User: The target is a SnoaL-like domain-containing protein from Caulobacterales.

Target sequence: MSAATDLIVRYYHALERRDIDAVLEMTHPRAHFHDFLGGGEVDGLADARDFYRRMFELAPNLDLIAVEELPDGRVRVDMQSSVHSPSGRLWSDTRQEATYAMADGLIQGIELRGPTR

Starting nanobody, numbered sequentially: QVQLQESGGGLVQAGGSLRLSCAASGGTSRLAVMGWFRQAPGKEREFVAASLLHIDSFYYADSVRGRFTISRDNAKNTVYLEMNSLKPEDTAVYYCAATRSGKSLRFTANGFDFWGQGTQVTVSS

Predicted complex (target, then binder):
């Protein structure tokens, strides 16, 4: 259990609450990662705010299975991601892996890979 | 302007299979999602399946989950819908749909910007 993994667990709690301000407080001002939803790149906090707004509109349920700090200081997450329609019907249920790069105690990069199984 | 062209529709017996294709052309660089809707006579257009184009994330209506599979070939700007274990209730015009980056990801008809002309799928008893 490390400061990095503790941050990622708190980050996932903020994601599940749809608390965009808390998520952005955990996001590095120079964050940079691929926009998995729309293509292109997320660069900085304004882009990140738009990315998380769109993610929260999709409203995924993210179940953490494992959180592991890697030897190089990145944090890897194994999770089950599900998305339901507004009426509650299952649209997607996918096992995914996310890897977080950290800088200054904040999330600076995100790599998402899935489905893993 | 983005154009979507479906192919692969037809007549098939219940229990059978079909594979639909949808090729996108014209201004395709900023598409975020491609997917399939269908409309049976007298019914509203309903969501069938969708693929995000920038990560392997796939979405299915409950009525087709386990029977239909969406896939994509980004090099060809093409998505496919493999339809197995077809039922008479699957009879409909199938429409390819796409949306650009920056749109909310809701899989309802009004969330998509571009539409194909449709291809008929008929499943006989």
């Amino acid at each position: 259990m490390s400061a990095a993994t503790d941050l990622i667990v708190r980050y996932y709690h903020a994601l599940e609450r749809r608390d965009i301000d808390a998520v952005l407080e955990m996001t590095h001002p120079r964050a940079h990662f691929h926009d998995f939803l729309g293509g292109g790149e997320v660069d900085g906090l304004a882009d990140a705010r738009d990315f998380y707004r769109r993610m929260f509109e999709l409203a995924p349920n993210l179940d953490l299975i494992a959180v592991e700090e890697l030897p190089d200081g990145r944090v890897r997450v194994d999770m089950q991601s599900s998305v339901h329609s507004p009426s509650g019907r299952l649209w997607s249920d996918t096992r995914q892996e996310a890897t977080y790069a950290m800088a200054d105690g904040l999330i600076q990069g995100i790599e998402l890979r899935g489905p893993t199984r | 302007q983005v154009q979507l062209q479906e192919s692969g529709g037809g007549l098939v017996q219940a229990g059978g299979s079909l594979r639909l294709s949808c090729a996108a052309s014209g201004g395709t660089s900023r598409l975020a999602v491609m997917g399939w809707f269908r409309q049976a006579p007298g019914k509203e257009r309903e969501f069938v399946a969708a693929s995000l184009l920038h990560i392997d994330s796939f979405y299915y209506a409950d009525s087709v989950r386990g029977r239909f599979t969406i896939s994509r070939d980004n090099a060809k700007n093409t998505v496919y819908l493999e339809m197995n274990s077809l039922k008479p209730e699957d009879t409909a015009v199938y429409y390819c749909a796409a949306t650009r980056s920056g749109k909310s990801l809701r899989f309802t008809a009004n969330g998509f910007d571009f539409w194909g002309q449709g291809t008929q799928v008929t499943v006989s008893s």

Expert: All structures and effects here come from comparing computer predictions of the interface, not from measurements.

User: The first trial makes two replacements in the binder, F58T and F112Y. What happens?

Expert: F58, in CDR2, makes a backbone hydrogen bond to target S92, while F112, in CDR3, has no lasting contact with the target. Computed binding goes down sharply, and the nanobody can no longer be placed with confidence. With both changed at once, this trial cannot assign the blame. The starting sequence remains the working design.

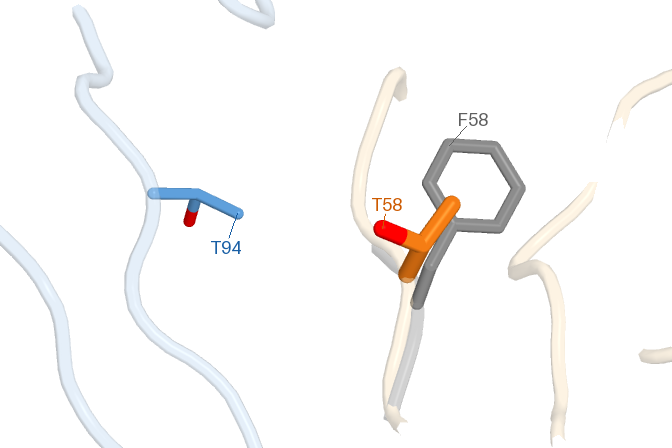
F58T is shown near target T94, with the old side chain in gray, the new one in orange and the target's residues in blue. In every panel, a dashed line is a polar contact in that particular model; only those that persist from model to model count as bonds in the text.

User: What about S104D?

Expert: S104, in CDR3, hydrogen-bonds to E57 on a target helix. Computed binding goes up, so D104 enters the working design. The aspartate sits close to the like charge of E57, which would normally be unfavorable and does not explain the gain. Target R53 is also nearby, and its positive charge may compensate.

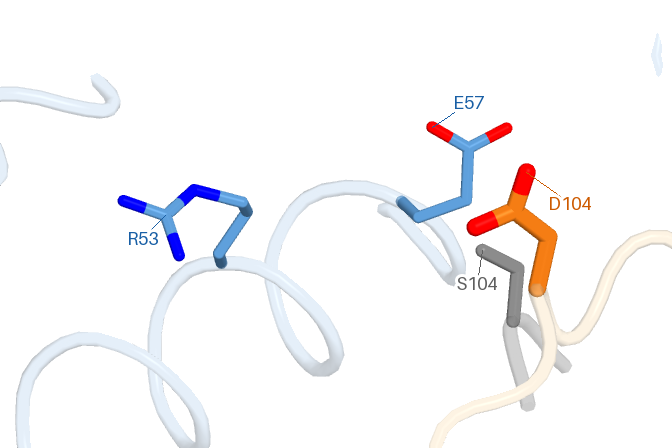
S104D is shown with target R53 and E57.

User: How do H54Y and T108L fare together?

Expert: H54, in CDR2, rests against target F36, G38 and G39, whereas T108, in CDR3, has no consistent partner. The pair sends computed binding far down, leaves no reliable pose and is not kept. Glycines let a side chain come very close to the target's backbone, so tyrosine may be too long here, though T108L could also contribute.

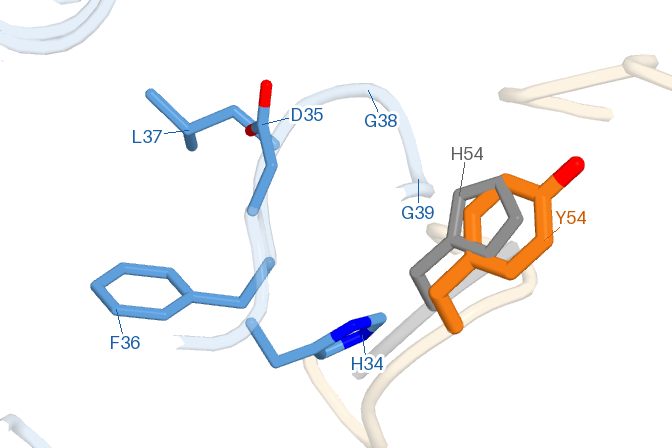
H54Y is shown beside the target stretch from H34 to G39.

User: And F58T by itself?

Expert: F58 bonds to target S92 through the backbone. Computed binding again goes down steeply, with no dependable placement, so the working design keeps F58. Threonine can make the same backbone bond, which leaves the loss unexplained by contacts. Perhaps the ring supports the shape of CDR2 in this version of the binder.

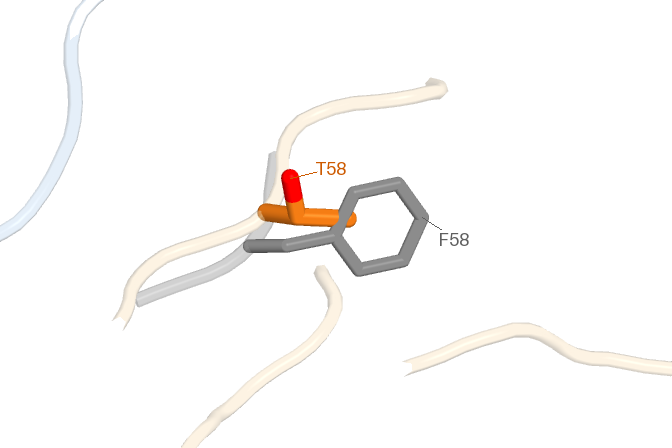
F58T is shown with no target residue close enough to draw.

User: What does R100S do?

Expert: R100 lies in CDR3 and makes no stable contact with the target. With serine there, computed binding goes down, and the working design is unchanged. S100 has no stable contact either, and elsewhere binder D62 stops touching target R89. That suggests an indirect effect on the binder's shape or seating, but the lost contact need not be the cause.

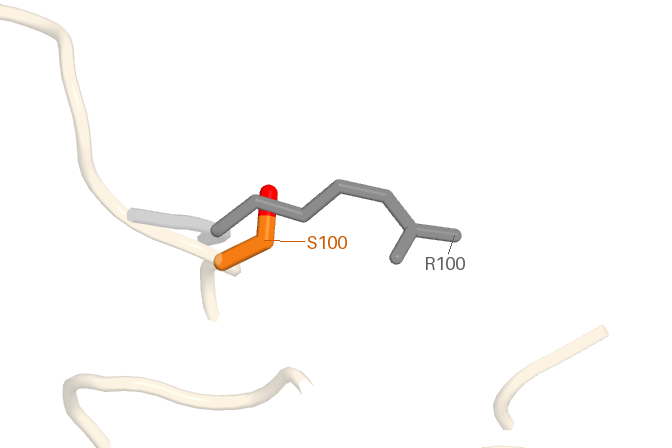
R100S is shown without any target residue in drawing range.

User: Suppose F58T is paired with N110E.

Expert: F58 has its backbone bond to target S92, and N110, in CDR3, has no regular target partner. There is a large drop in computed binding, and the pose becomes uncertain, so neither replacement stays. F58T alone does the same, so all this shows about N110E is that it provides no rescue.

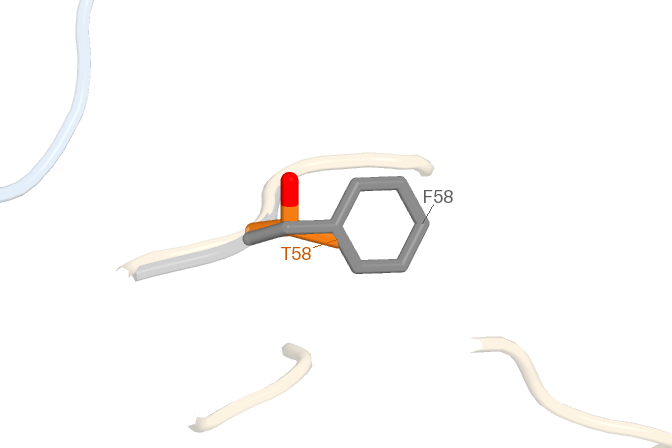
F58T appears with no target residue near enough to include.

User: What follows from G102L with D104S?

Expert: In CDR3, G102 just grazes target R54, and D104 lies near target E57. Computed binding falls a long way, with no trustworthy pose, and the pair is dropped. Since D104S merely restores the starting serine, which allows a defined complex, G102L is the likely main cause. Leucine may crowd the helix, or the loop may need glycine's flexibility.

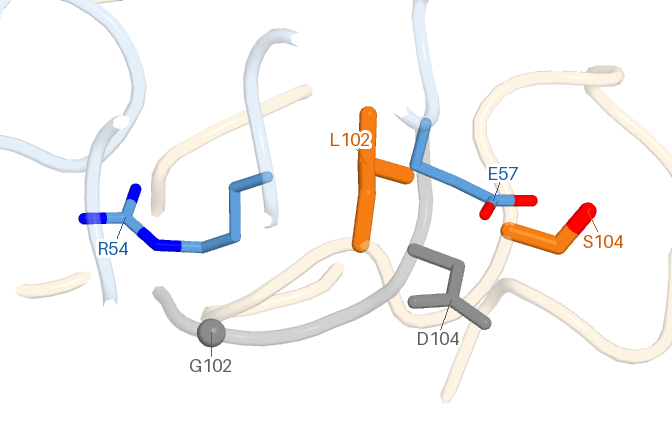
G102L and D104S are laid onto the earlier design's pose beside target R54 and E57.

User: How does Y59L compare with the working design?

Expert: Y59, in CDR2, nestles against target L58, V83, W91 and S92. Computed binding goes down, so tyrosine stays. Leucine still meets V83, W91 and S92 but loses L58. It suits this largely hydrophobic patch chemically, yet seems too short to span from the strands to the helix.

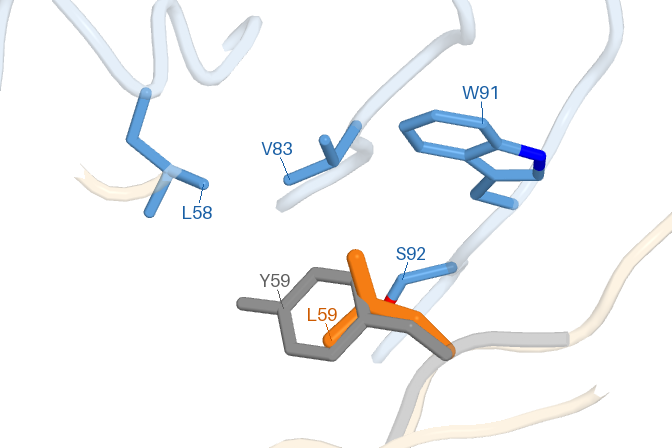
Y59L is shown among target L58, V83, W91 and S92.

User: What is the effect of F107W?

Expert: F107, in CDR3, lies against target L58 and W91. Tryptophan takes computed binding down heavily and is not adopted. The prediction settles on no convincing arrangement, so new contacts cannot be read. A plausible reason is that the space beside L58 and W91 cannot hold the larger double ring.

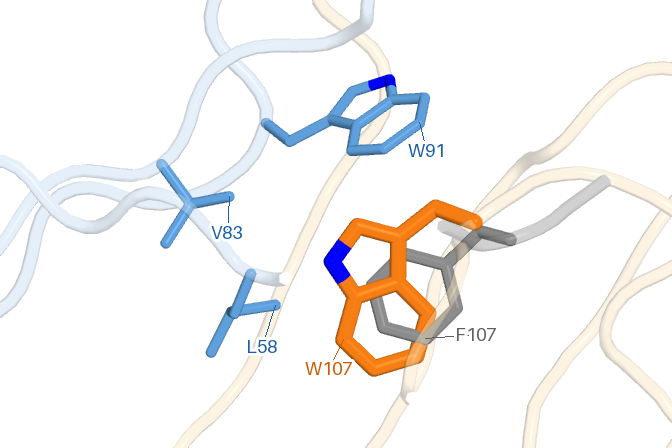
F107W is shown with target L58, V83 and W91.

User: And Y59I?

Expert: This replaces the tyrosine that spans target L58, V83, W91 and S92. Computed binding goes far down, and Y59 is retained. Unlike leucine, isoleucine leaves the complex without a reliable pose. Both lack the ring's reach, but isoleucine also branches next to the backbone, which may make it harder to fit.

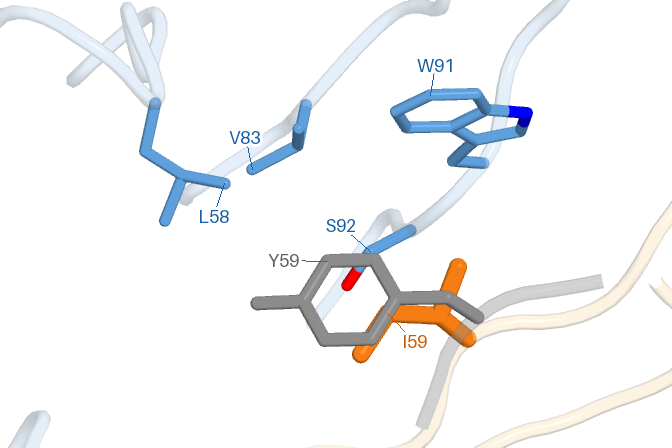
Y59I is shown among target L58, V83, W91 and S92.

User: What if F58T and R100S are combined?

Expert: F58 supplies the backbone bond to target S92, while R100 has no persistent contact. Together the replacements bring computed binding down sharply, and the binder's position is unresolved. Each is unfavorable alone in this working design, and there is no sign that they offset one another, so the pair is set aside.

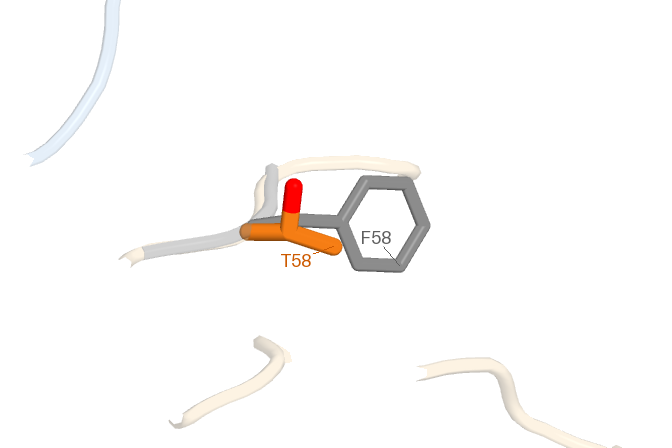
F58T is laid onto the earlier design's pose, with no target residue close enough to draw.

User: How about L52R with Y59R?

Expert: In CDR2, L52 lightly brushes target F36 and L37, and Y59 covers target L58, V83, W91 and S92. The fall in computed binding is large, no clear pose emerges, and the working design stands. Placing charged arginines against mostly nonpolar surfaces probably costs them favorable contact with water, though their separate effects are unknown.

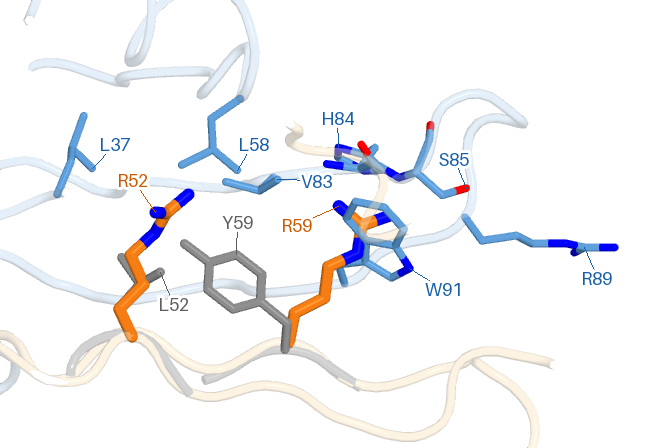
Y59R and L52R are laid onto the earlier design's pose near target residues including L37, L58, V83 and W91.

User: What comes of T99I together with R100S?

Expert: Neither T99 nor R100, both in CDR3, touches the target consistently. Computed binding goes up, and both replacements join D104 in the working design. The new residues also lack steady contacts, and binder D62 again loses target R89, so that contact appears dispensable. Because R100S alone is unfavorable, T99I makes the difference, at least alongside S100. It may help the loop pack into a suitable shape.

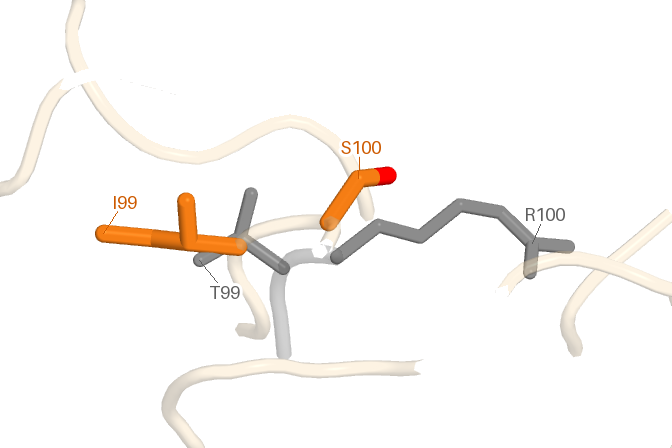
T99I and R100S are shown with no target residue in drawing range.

User: What does L105I change?

Expert: L105, in CDR3, sits against target L37 and L58. Computed binding holds about level, and the working design keeps leucine. Isoleucine reaches the same partners, which suggests that this spot accepts a medium-sized hydrophobic side chain with either branching pattern.

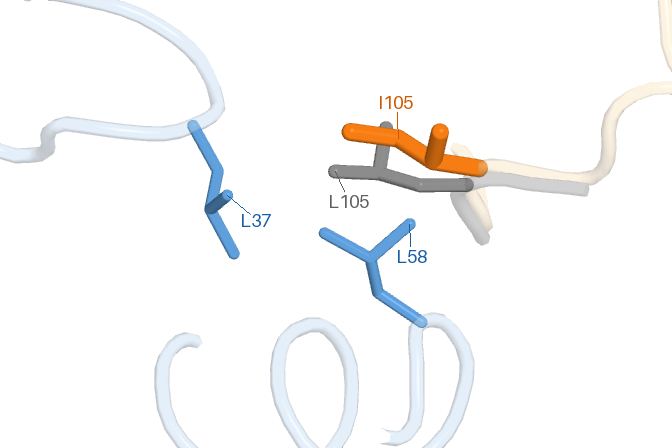
L105I is shown with target L37 and L58.

User: How does F58T fare with F107L?

Expert: F58 makes the backbone bond to target S92, and F107 contacts target L58 and W91. Computed binding goes up, so both replacements are carried forward. T58 preserves the bond, L107 keeps the same partners, and binder T108 now meets target P86. The smaller leucine may let CDR3 settle closer, consistent with the poor result for tryptophan. However, F107L is not tested alone, and I99 and S100 are now present together, so it is unclear what makes T58 acceptable here.

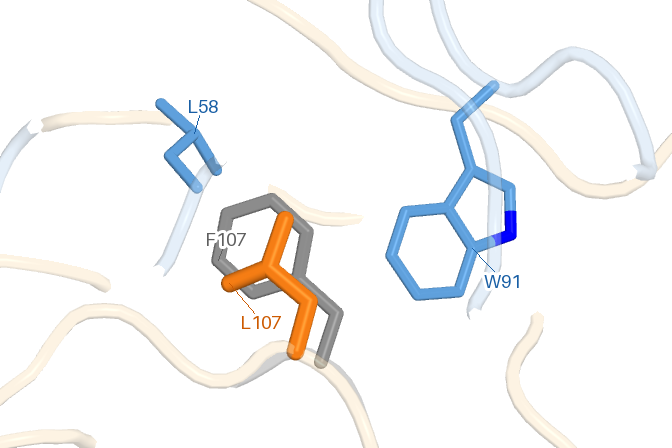
F107L is shown with target L58 and W91.

User: What happens with S101K and T108L?

Expert: In CDR3, S101 touches target G38 and hydrogen-bonds to its backbone, while T108 rests on target P86. Computed binding goes down steeply, the placement becomes unreliable, and neither replacement is kept. A long lysine probably cannot reproduce serine's close fit. Still, T108L appears in two unfavorable pairs and never alone, so it may share the responsibility.

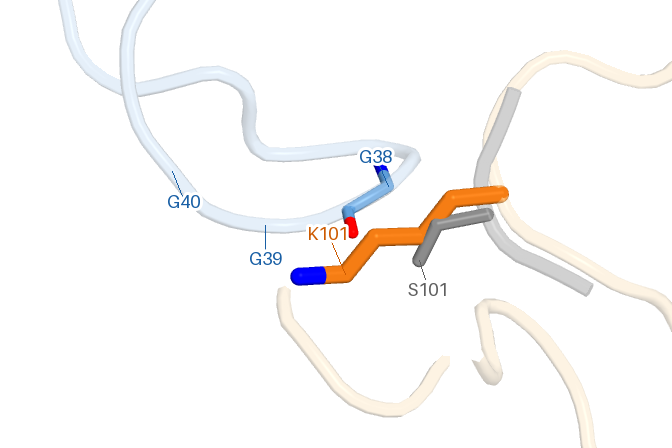
S101K is laid onto the earlier design's pose beside target G38, G39 and G40.

User: Which design ranks highest overall?

Expert: It is the one carrying F58T, T99I, R100S, S104D and F107L. Its computed binding is far above that of the start, and its interface is predicted with confidence.

Final sequence: QVQLQESGGGLVQAGGSLRLSCAASGGTSRLAVMGWFRQAPGKEREFVAASLLHIDSTYYADSVRGRFTISRDNAKNTVYLEMNSLKPEDTAVYYCAAISSGKDLRLTANGFDFWGQGTQVTVSS

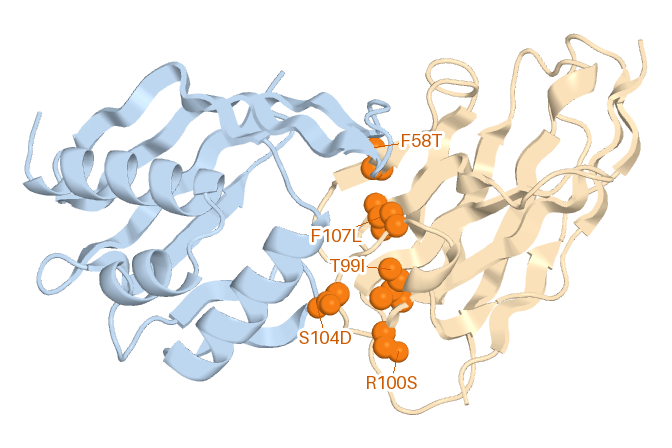
The whole final complex is shown with the target in pale blue, the binder in pale orange and the side chains that differ from the start as orange spheres.

User: So what does this target want from a binder?

Expert: The predictions favor well-fitted hydrophobic cover around target L58 and W91. Binder Y59 reaches both and outperforms leucine and isoleucine. Position 105 takes leucine or isoleucine, and 107 accommodates phenylalanine or, alongside T58, leucine. Framework F47, Y60 and R65 also engage target W91, through packing or hydrogen bonds to its backbone, while binder position 58 holds a backbone bond to target S92.

Along target H34 to G39, the favored design uses H54 and a small polar S101, both hydrogen-bonding to the backbone of G38, with hydrophobic I55 against target F36 and L112. In the final model, acidic binder residues also form salt bridges, D104 with target R53 and D62 with target R89.

The predictions disfavor tryptophan at binder position 107 and leucine in place of G102. On the weaker evidence of paired replacements, they also disfavor arginines at 52 and 59 and larger residues at 54, 101 and 108. They favor judging replacements in context, since F58T and R100S each lower computed binding alone, yet both belong to the highest-ranked design.